Interviewer: What surface does the binder cover on this target, a bacterial flavin reductase family protein?

Designer: Mostly loops, one of them rich in proline and small nonpolar residues, along with neighbouring strands and several acidic side chains. Every structure and every change in binding here is computed, not measured.

Interviewer: The target sequence is: MNLVPSERPWQDAYHILIDAILPRPIAWVSTLGPDGERNLAPFSFFMPVSANPMTLAFAPMRRGRMPDVKKDTLRNIEACGEFVVNVVTRRHADAARRSAHRLPIDADEFERAGVSAAPSIDVAPPRIAESPVSFECVTHRIVDLGDEAGGGHLIIGRVLRVHLADELLDDRGRVVHGRLEPVGLIGAEDYLGLGGLFELARSD

The starting binder, a 78-residue minibinder, is: SIEKLYEEAQKIKVEDIEELLKELEKLIDNTDDRRVLIYLKHTLIVLKNKLDPKDEEQKKIREKAIKLIRKINKMRYG

The two are predicted to dock like this:
Amino acid sequence: MNLVPSERPWQDAYHILIDAILPRPIAWVSTLGPDGERNLAPFSFFMPVSANPMTLAFAPMRRGRMPDVKKDTLRNIEACGEFVVNVVTRRHADAARRSAHRLPIDADEFERAGVSAAPSIDVAPPRIAESPVSFECVTHRIVDLGDEAGGGHLIIGRVLRVHLADELLDDRGRVVHGRLEPVGLIGAEDYLGLGGLFELARSD
Amino acid sequence: SIEKLYEEAQKIKVEDIEELLKELEKLIDNTDDRRVLIYLKHTLIVLKNKLDPKDEEQKKIREKAIKLIRKINKMRYG
């Protein structure tokens, strides 16, 4: 079977993306509103994009019912230009799921998710104290991908500082495989942890 | 220390917040160190979140905290 996405409802394209592009890493993004309102939300359209300078990207999607209403994360980043990407571990996957629920702009999403805020060093948004990896970011660019339902924005972030929990690291300061226990997303609501690792030998 | 002020803010009683805001405003006015300003902003957010916006007296104090947050937002932020 083959299909032309423009000839189908956007929901068909969305389901193909989330069911066929997997596992998707999760950006657990903390931001601040202009009055200091702490915001926290997970996004599964997320990837590393450059090592030099260290750069990552994530893409909040427009809401289907109200595509003109920007998500709070996007509004905060447009206004303040700073955010923190926190890694979601197996231990805190449910907290990340809880933070996906829409809340009033003046609500404290850290308290409702049941996680603690910790001060960042180079940016104003807090990091999640319980996350073993956090990336302090400034906005490099925001690219509008489409203004209708199912559209969205690509947020490209330059990483100013990385927090790594010491228990993740070997003697060389590298993250040891298996210690992080990250989760990814499959489809809309299924989560994947690290499974069996296998190596493909390289010829040198 | 800035870290000590943050810890104090976590434990402070509502009736003591307005006096701490006066101390924080003096610190904000006497520094241009970006990392100190970021840390002071975290402290102000903690204080703001302790104040009930539905209580008339606390709302006034809460608006003072928001004003200081906005003041830091306008300062050079490297």

How do they meet?

Designer: The binder's third helix lies along the target's loop from Pro119 to Pro126 and reaches Leu32, Gly36 and Arg38. Its fourth helix meets the target's Pro34, Asp35 and Glu82. Each mutation is made on the binder and judged against the template, the best design so far.

Interviewer: Does Lys41→Trp push affinity up or down?

Designer: Down, by prediction. Lys41, in the third helix, rests against the target's Ala124. With tryptophan the binder has no reliable placement, perhaps because the rigid double ring is too bulky here.

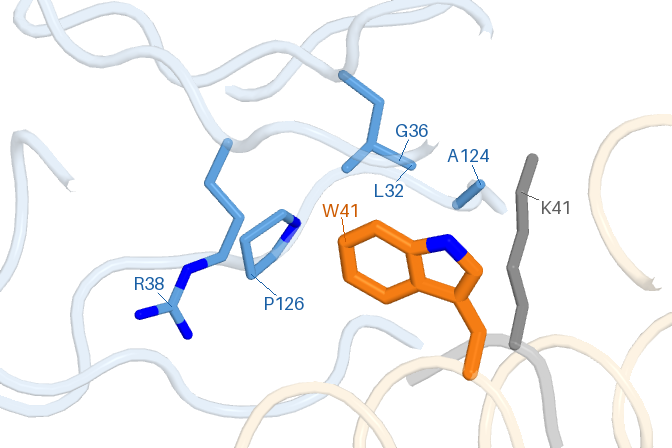
Lys41→Trp near the target's Leu32, Arg38 and Ala124, with the old side chain gray, the new one orange and target residues blue. Each close-up shows one of several predicted models, with close polar atoms joined by dashes; the description keeps to bonds found in a majority of the models.

Interviewer: True or false: Lys48→Arg outperforms the template.

Designer: False, it is predicted to underperform. Lys48, further along that helix, lies against the target's Gly36, and the mutant's docking is uncertain. Arginine keeps the charge, so its broad, flat tip may be the difficulty.

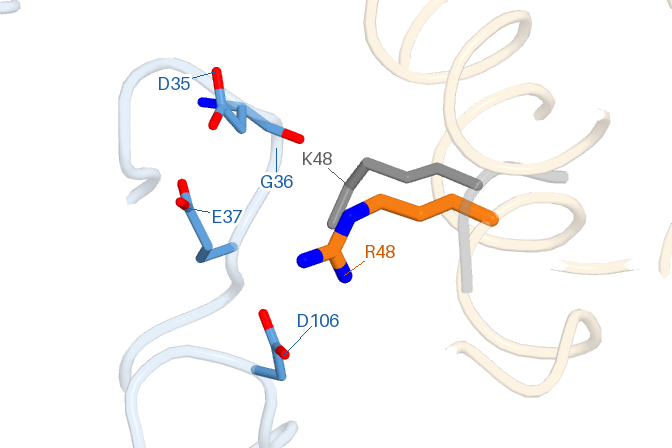
Lys48→Arg beside the target's Asp35, Gly36 and Glu37.

Interviewer: Does His42→Asn improve affinity?

Designer: No, predicted affinity drops. His42, in the middle of the third helix, touches the target's Pro119 and Pro126 and hydrogen-bonds to the backbone of Ser120. The mutant settles into no clear pose. On this template, the shorter amide may not make up for the ring's contacts.

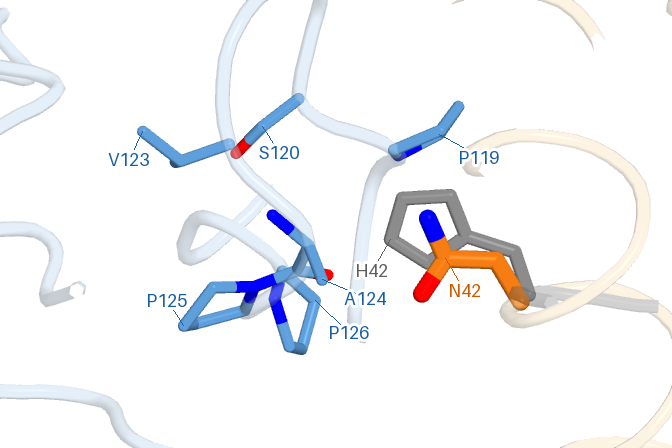
His42→Asn among the target's Pro119, Ser120, Ala124 and Pro126.

Interviewer: How would you describe the impact of Arg70→Ile on binding?

Designer: Negative, the prediction says. Arg70, in the fourth helix, forms a salt bridge with the target's Asp35. Isoleucine cannot pair with a carboxylate, which plausibly explains why the modelled complex becomes uncertain.

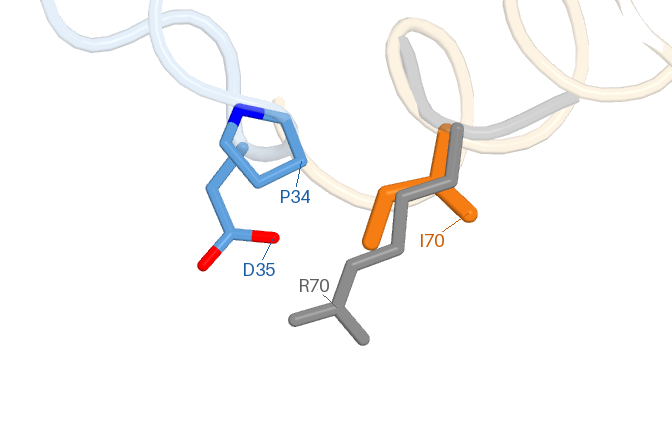
Arg70→Ile next to the target's Pro34 and Asp35.

Interviewer: How does Arg34→Asn compare with the template?

Designer: It outperforms it in predicted affinity and becomes the new template. Arg34, early in the third helix, makes a salt bridge with the target's Glu82 and a hydrogen bond to the backbone of Asp122. Asparagine only brushes Asp122. Losing those bonds doesn't explain a gain, though a shorter side chain may let the helix settle more comfortably.

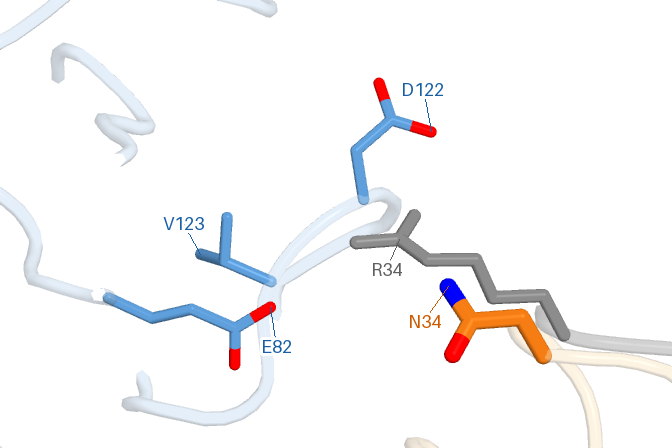
Arg34→Asn near the target's Glu82, Asp122 and Val123.

Interviewer: Would Ile45→Phe be a gain or a loss?

Designer: A large predicted loss. Ile45, in the third helix, nestles against the target's Leu32, Gly36 and Arg38. Phenylalanine is also hydrophobic, yet gives no dependable docking, suggesting that this spot lacks room for a ring.

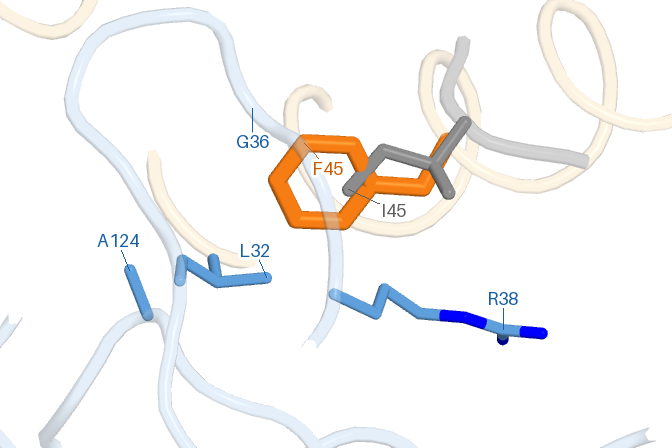
Ile45→Phe facing the target's Leu32, Gly36 and Arg38.

Interviewer: Which way does Lys11→Arg move affinity?

Designer: Neither way, in the prediction, so Lys11 stays. Both side chains at this first-helix position are positively charged, and neither keeps in contact with the target.

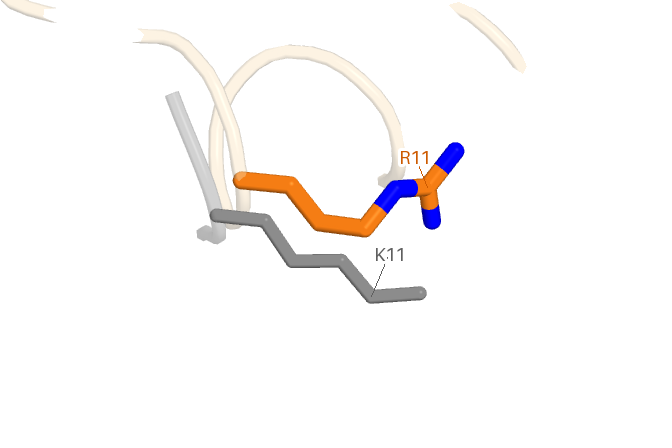
Lys11→Arg, with no target residue near enough to draw.

Interviewer: True or false: Ile38→Arg beats the template.

Designer: False, it is expected to bind far worse. Ile38, in the third helix, lies across the target's Asp122, Val123 and Ala124. Arginine might seem a match for the aspartate, but the mutant finds no convincing pose. That stretch probably wants compact nonpolar packing.

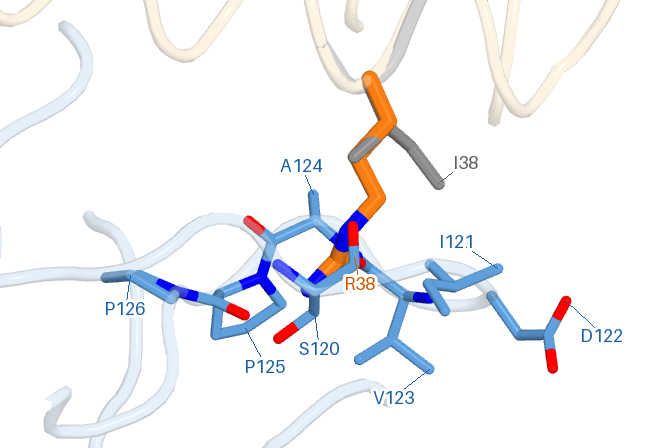
Ile38→Arg, laid onto the earlier design's pose, by the target's Asp122, Val123 and Ala124.

Interviewer: Is affinity improved by Lys48→His?

Designer: No, computed affinity falls steeply. In this template Lys48 just grazes the target's Asp35, Gly36 and Glu37, and with histidine the binder's position is in doubt. Such light contact hardly explains the size of the drop. Since arginine also loses, lysine's slim, flexible, charged chain may be what suits this acidic turn.

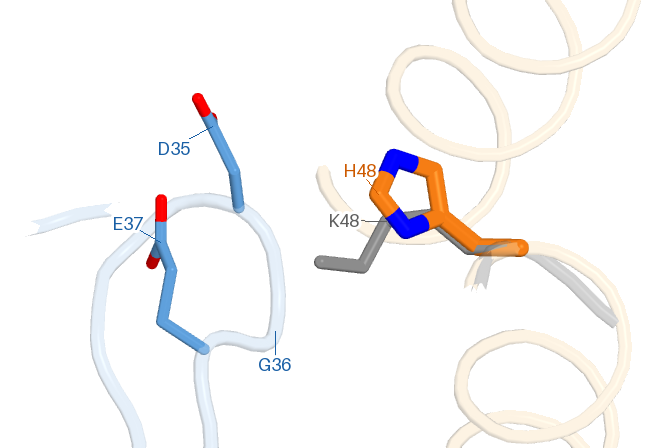
Lys48→His, laid onto the earlier design's pose, by the target's Asp35, Gly36 and Glu37.

Interviewer: What is the impact of His42→Asn on the template that carries Asn34?

Designer: Strongly positive, by prediction, and this mutant becomes the template. Here His42 touches the target's Pro119 and Pro126 and hydrogen-bonds to the backbone of Ala124. Asparagine gives up Pro126 but keeps the rest, and its small amide may fit the loop more snugly.

The same mutation loses with Arg34 present, where histidine bonds to Ser120 instead. I infer that position 34 affects how the helix sits, and so what fits at 42.

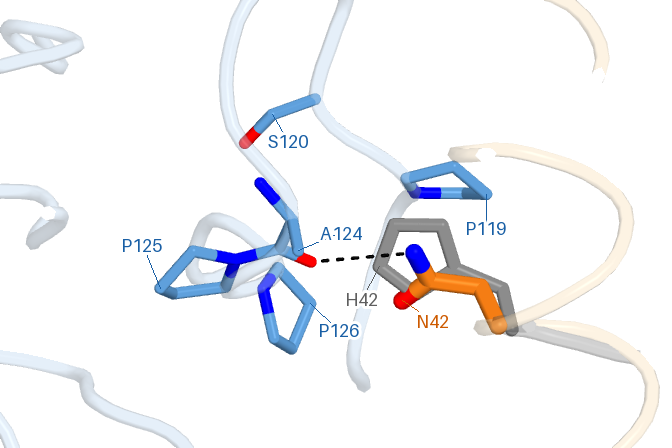
His42→Asn by the target's Pro119, Ala124 and Pro126.

Interviewer: How does Lys13→Ser measure up against the template?

Designer: It falls far short in predicted binding. Position 13 is in a binder loop, and neither lysine nor serine has lasting contact with the target, so the contacts offer no explanation.

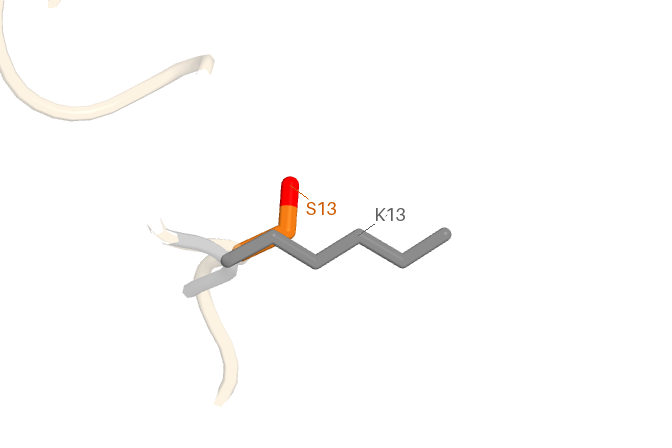
Lys13→Ser, with no target residue within drawing range.

Interviewer: Is Lys41→Ile a gain or a loss?

Designer: A predicted gain, and it is carried forward. Lys41 now leans on the target's Leu32 and Ala124, while isoleucine only skims Ala124, so added contact isn't the reason. Removing a charge beside nonpolar residues may help, provided the replacement is compact, which tryptophan is not.

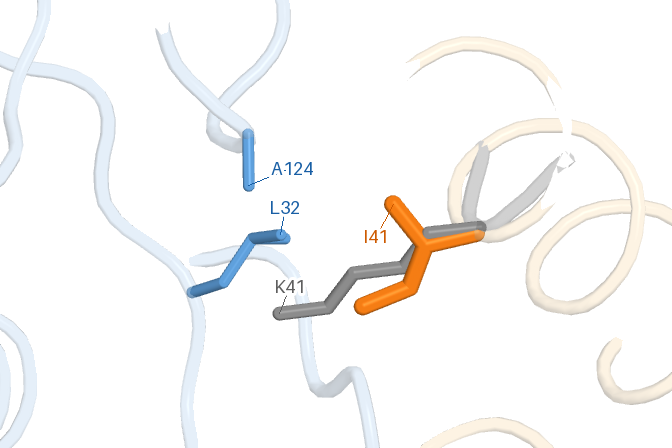
Lys41→Ile near the target's Leu32 and Ala124.

Interviewer: Does Leu27→Ala send affinity up or down?

Designer: Neither, it seems from the prediction, and the template is unchanged. Position 27, in the second helix, has no persistent contact with the target as leucine or as alanine.

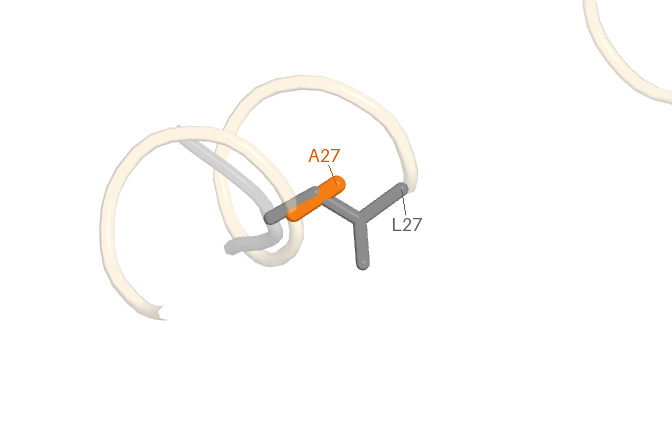
Leu27→Ala, with no target residue close enough to show.

Interviewer: True or false: Lys13→Ser outperforms the template now that it carries Ile41.

Designer: False, the two are predicted to tie, so lysine stays. Again neither residue engages the target. The earlier large loss therefore depends on the template or reflects variability in the prediction.

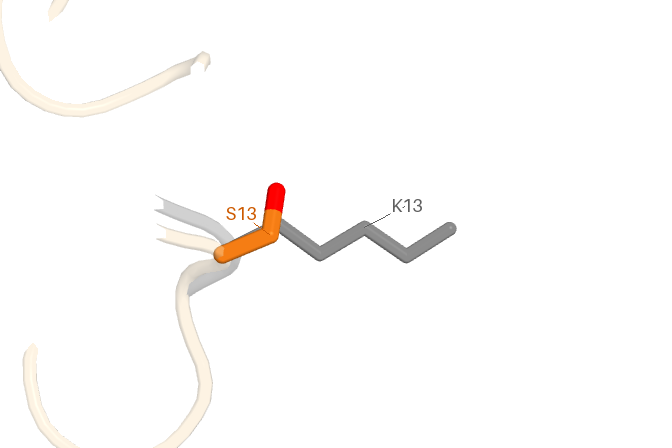
Lys13→Ser, with no target residue nearby to draw.

Interviewer: Does Leu47→Ala raise affinity?

Designer: No, predicted affinity is steady, and leucine is kept. Although position 47 belongs to the third helix, neither side chain holds a contact with the target, which probably explains the indifference.

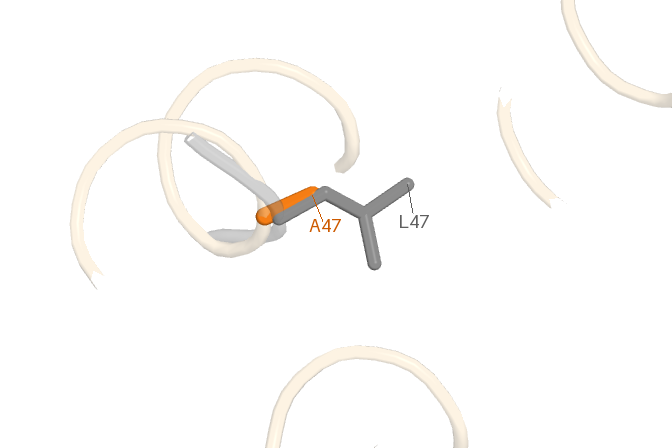
Leu47→Ala, with no target residue in range to show.

Interviewer: Which design comes out best overall?

Designer: The one combining Arg34→Asn, His42→Asn and Lys41→Ile. It is predicted to bind far better than the start, with a confidently modelled interface. Its sequence is: SIEKLYEEAQKIKVEDIEELLKELEKLIDNTDDNRVLIYLINTLIVLKNKLDPKDEEQKKIREKAIKLIRKINKMRYG

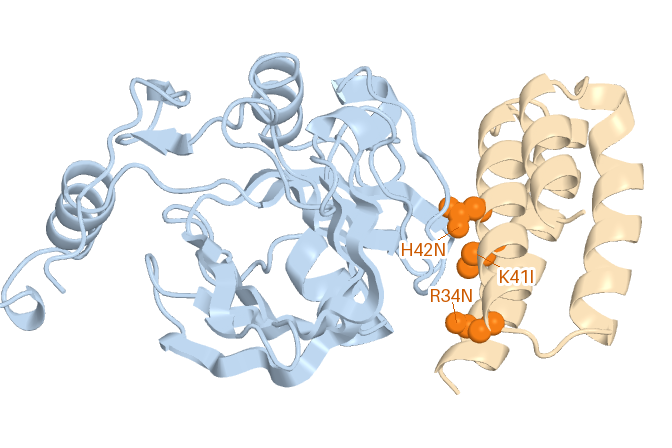
The whole final complex, with the target pale blue, the binder pale orange and side chains that differ from the start as orange spheres.

Interviewer: So what does this target want from a binder?

Designer: The predictions favor compact side chains along the third helix. Ile38 covers the target's Asp122 to Ala124, and Ile45 fits against its Leu32, Gly36 and Arg38. Position 41 prefers a modest nonpolar residue. Asn42 supplies a hydrogen bond to the target's Ala124 backbone, but is favored only once the binder has the short Asn34. Around the target's acidic turn, the predictions favor keeping the binder's Lys48, and Arg70 for its salt bridge to Asp35.

Other modelled contacts are untested by mutation. The binder's Tyr6 and Tyr39 rest on the target's Pro119, its Ile66 and Ile69 lie against Asp35, its Asn49 hydrogen-bonds to Asp108, and its Arg76 and Tyr77 engage Glu82.

The predictions disfavor large rings at binder positions 41 and 45, arginine at 38, arginine or histidine at 48, and losing the charge at 70. Mutations away from the interface bring no predicted gain, while an interface mutation that loses on one template can deserve another look once a nearby position changes.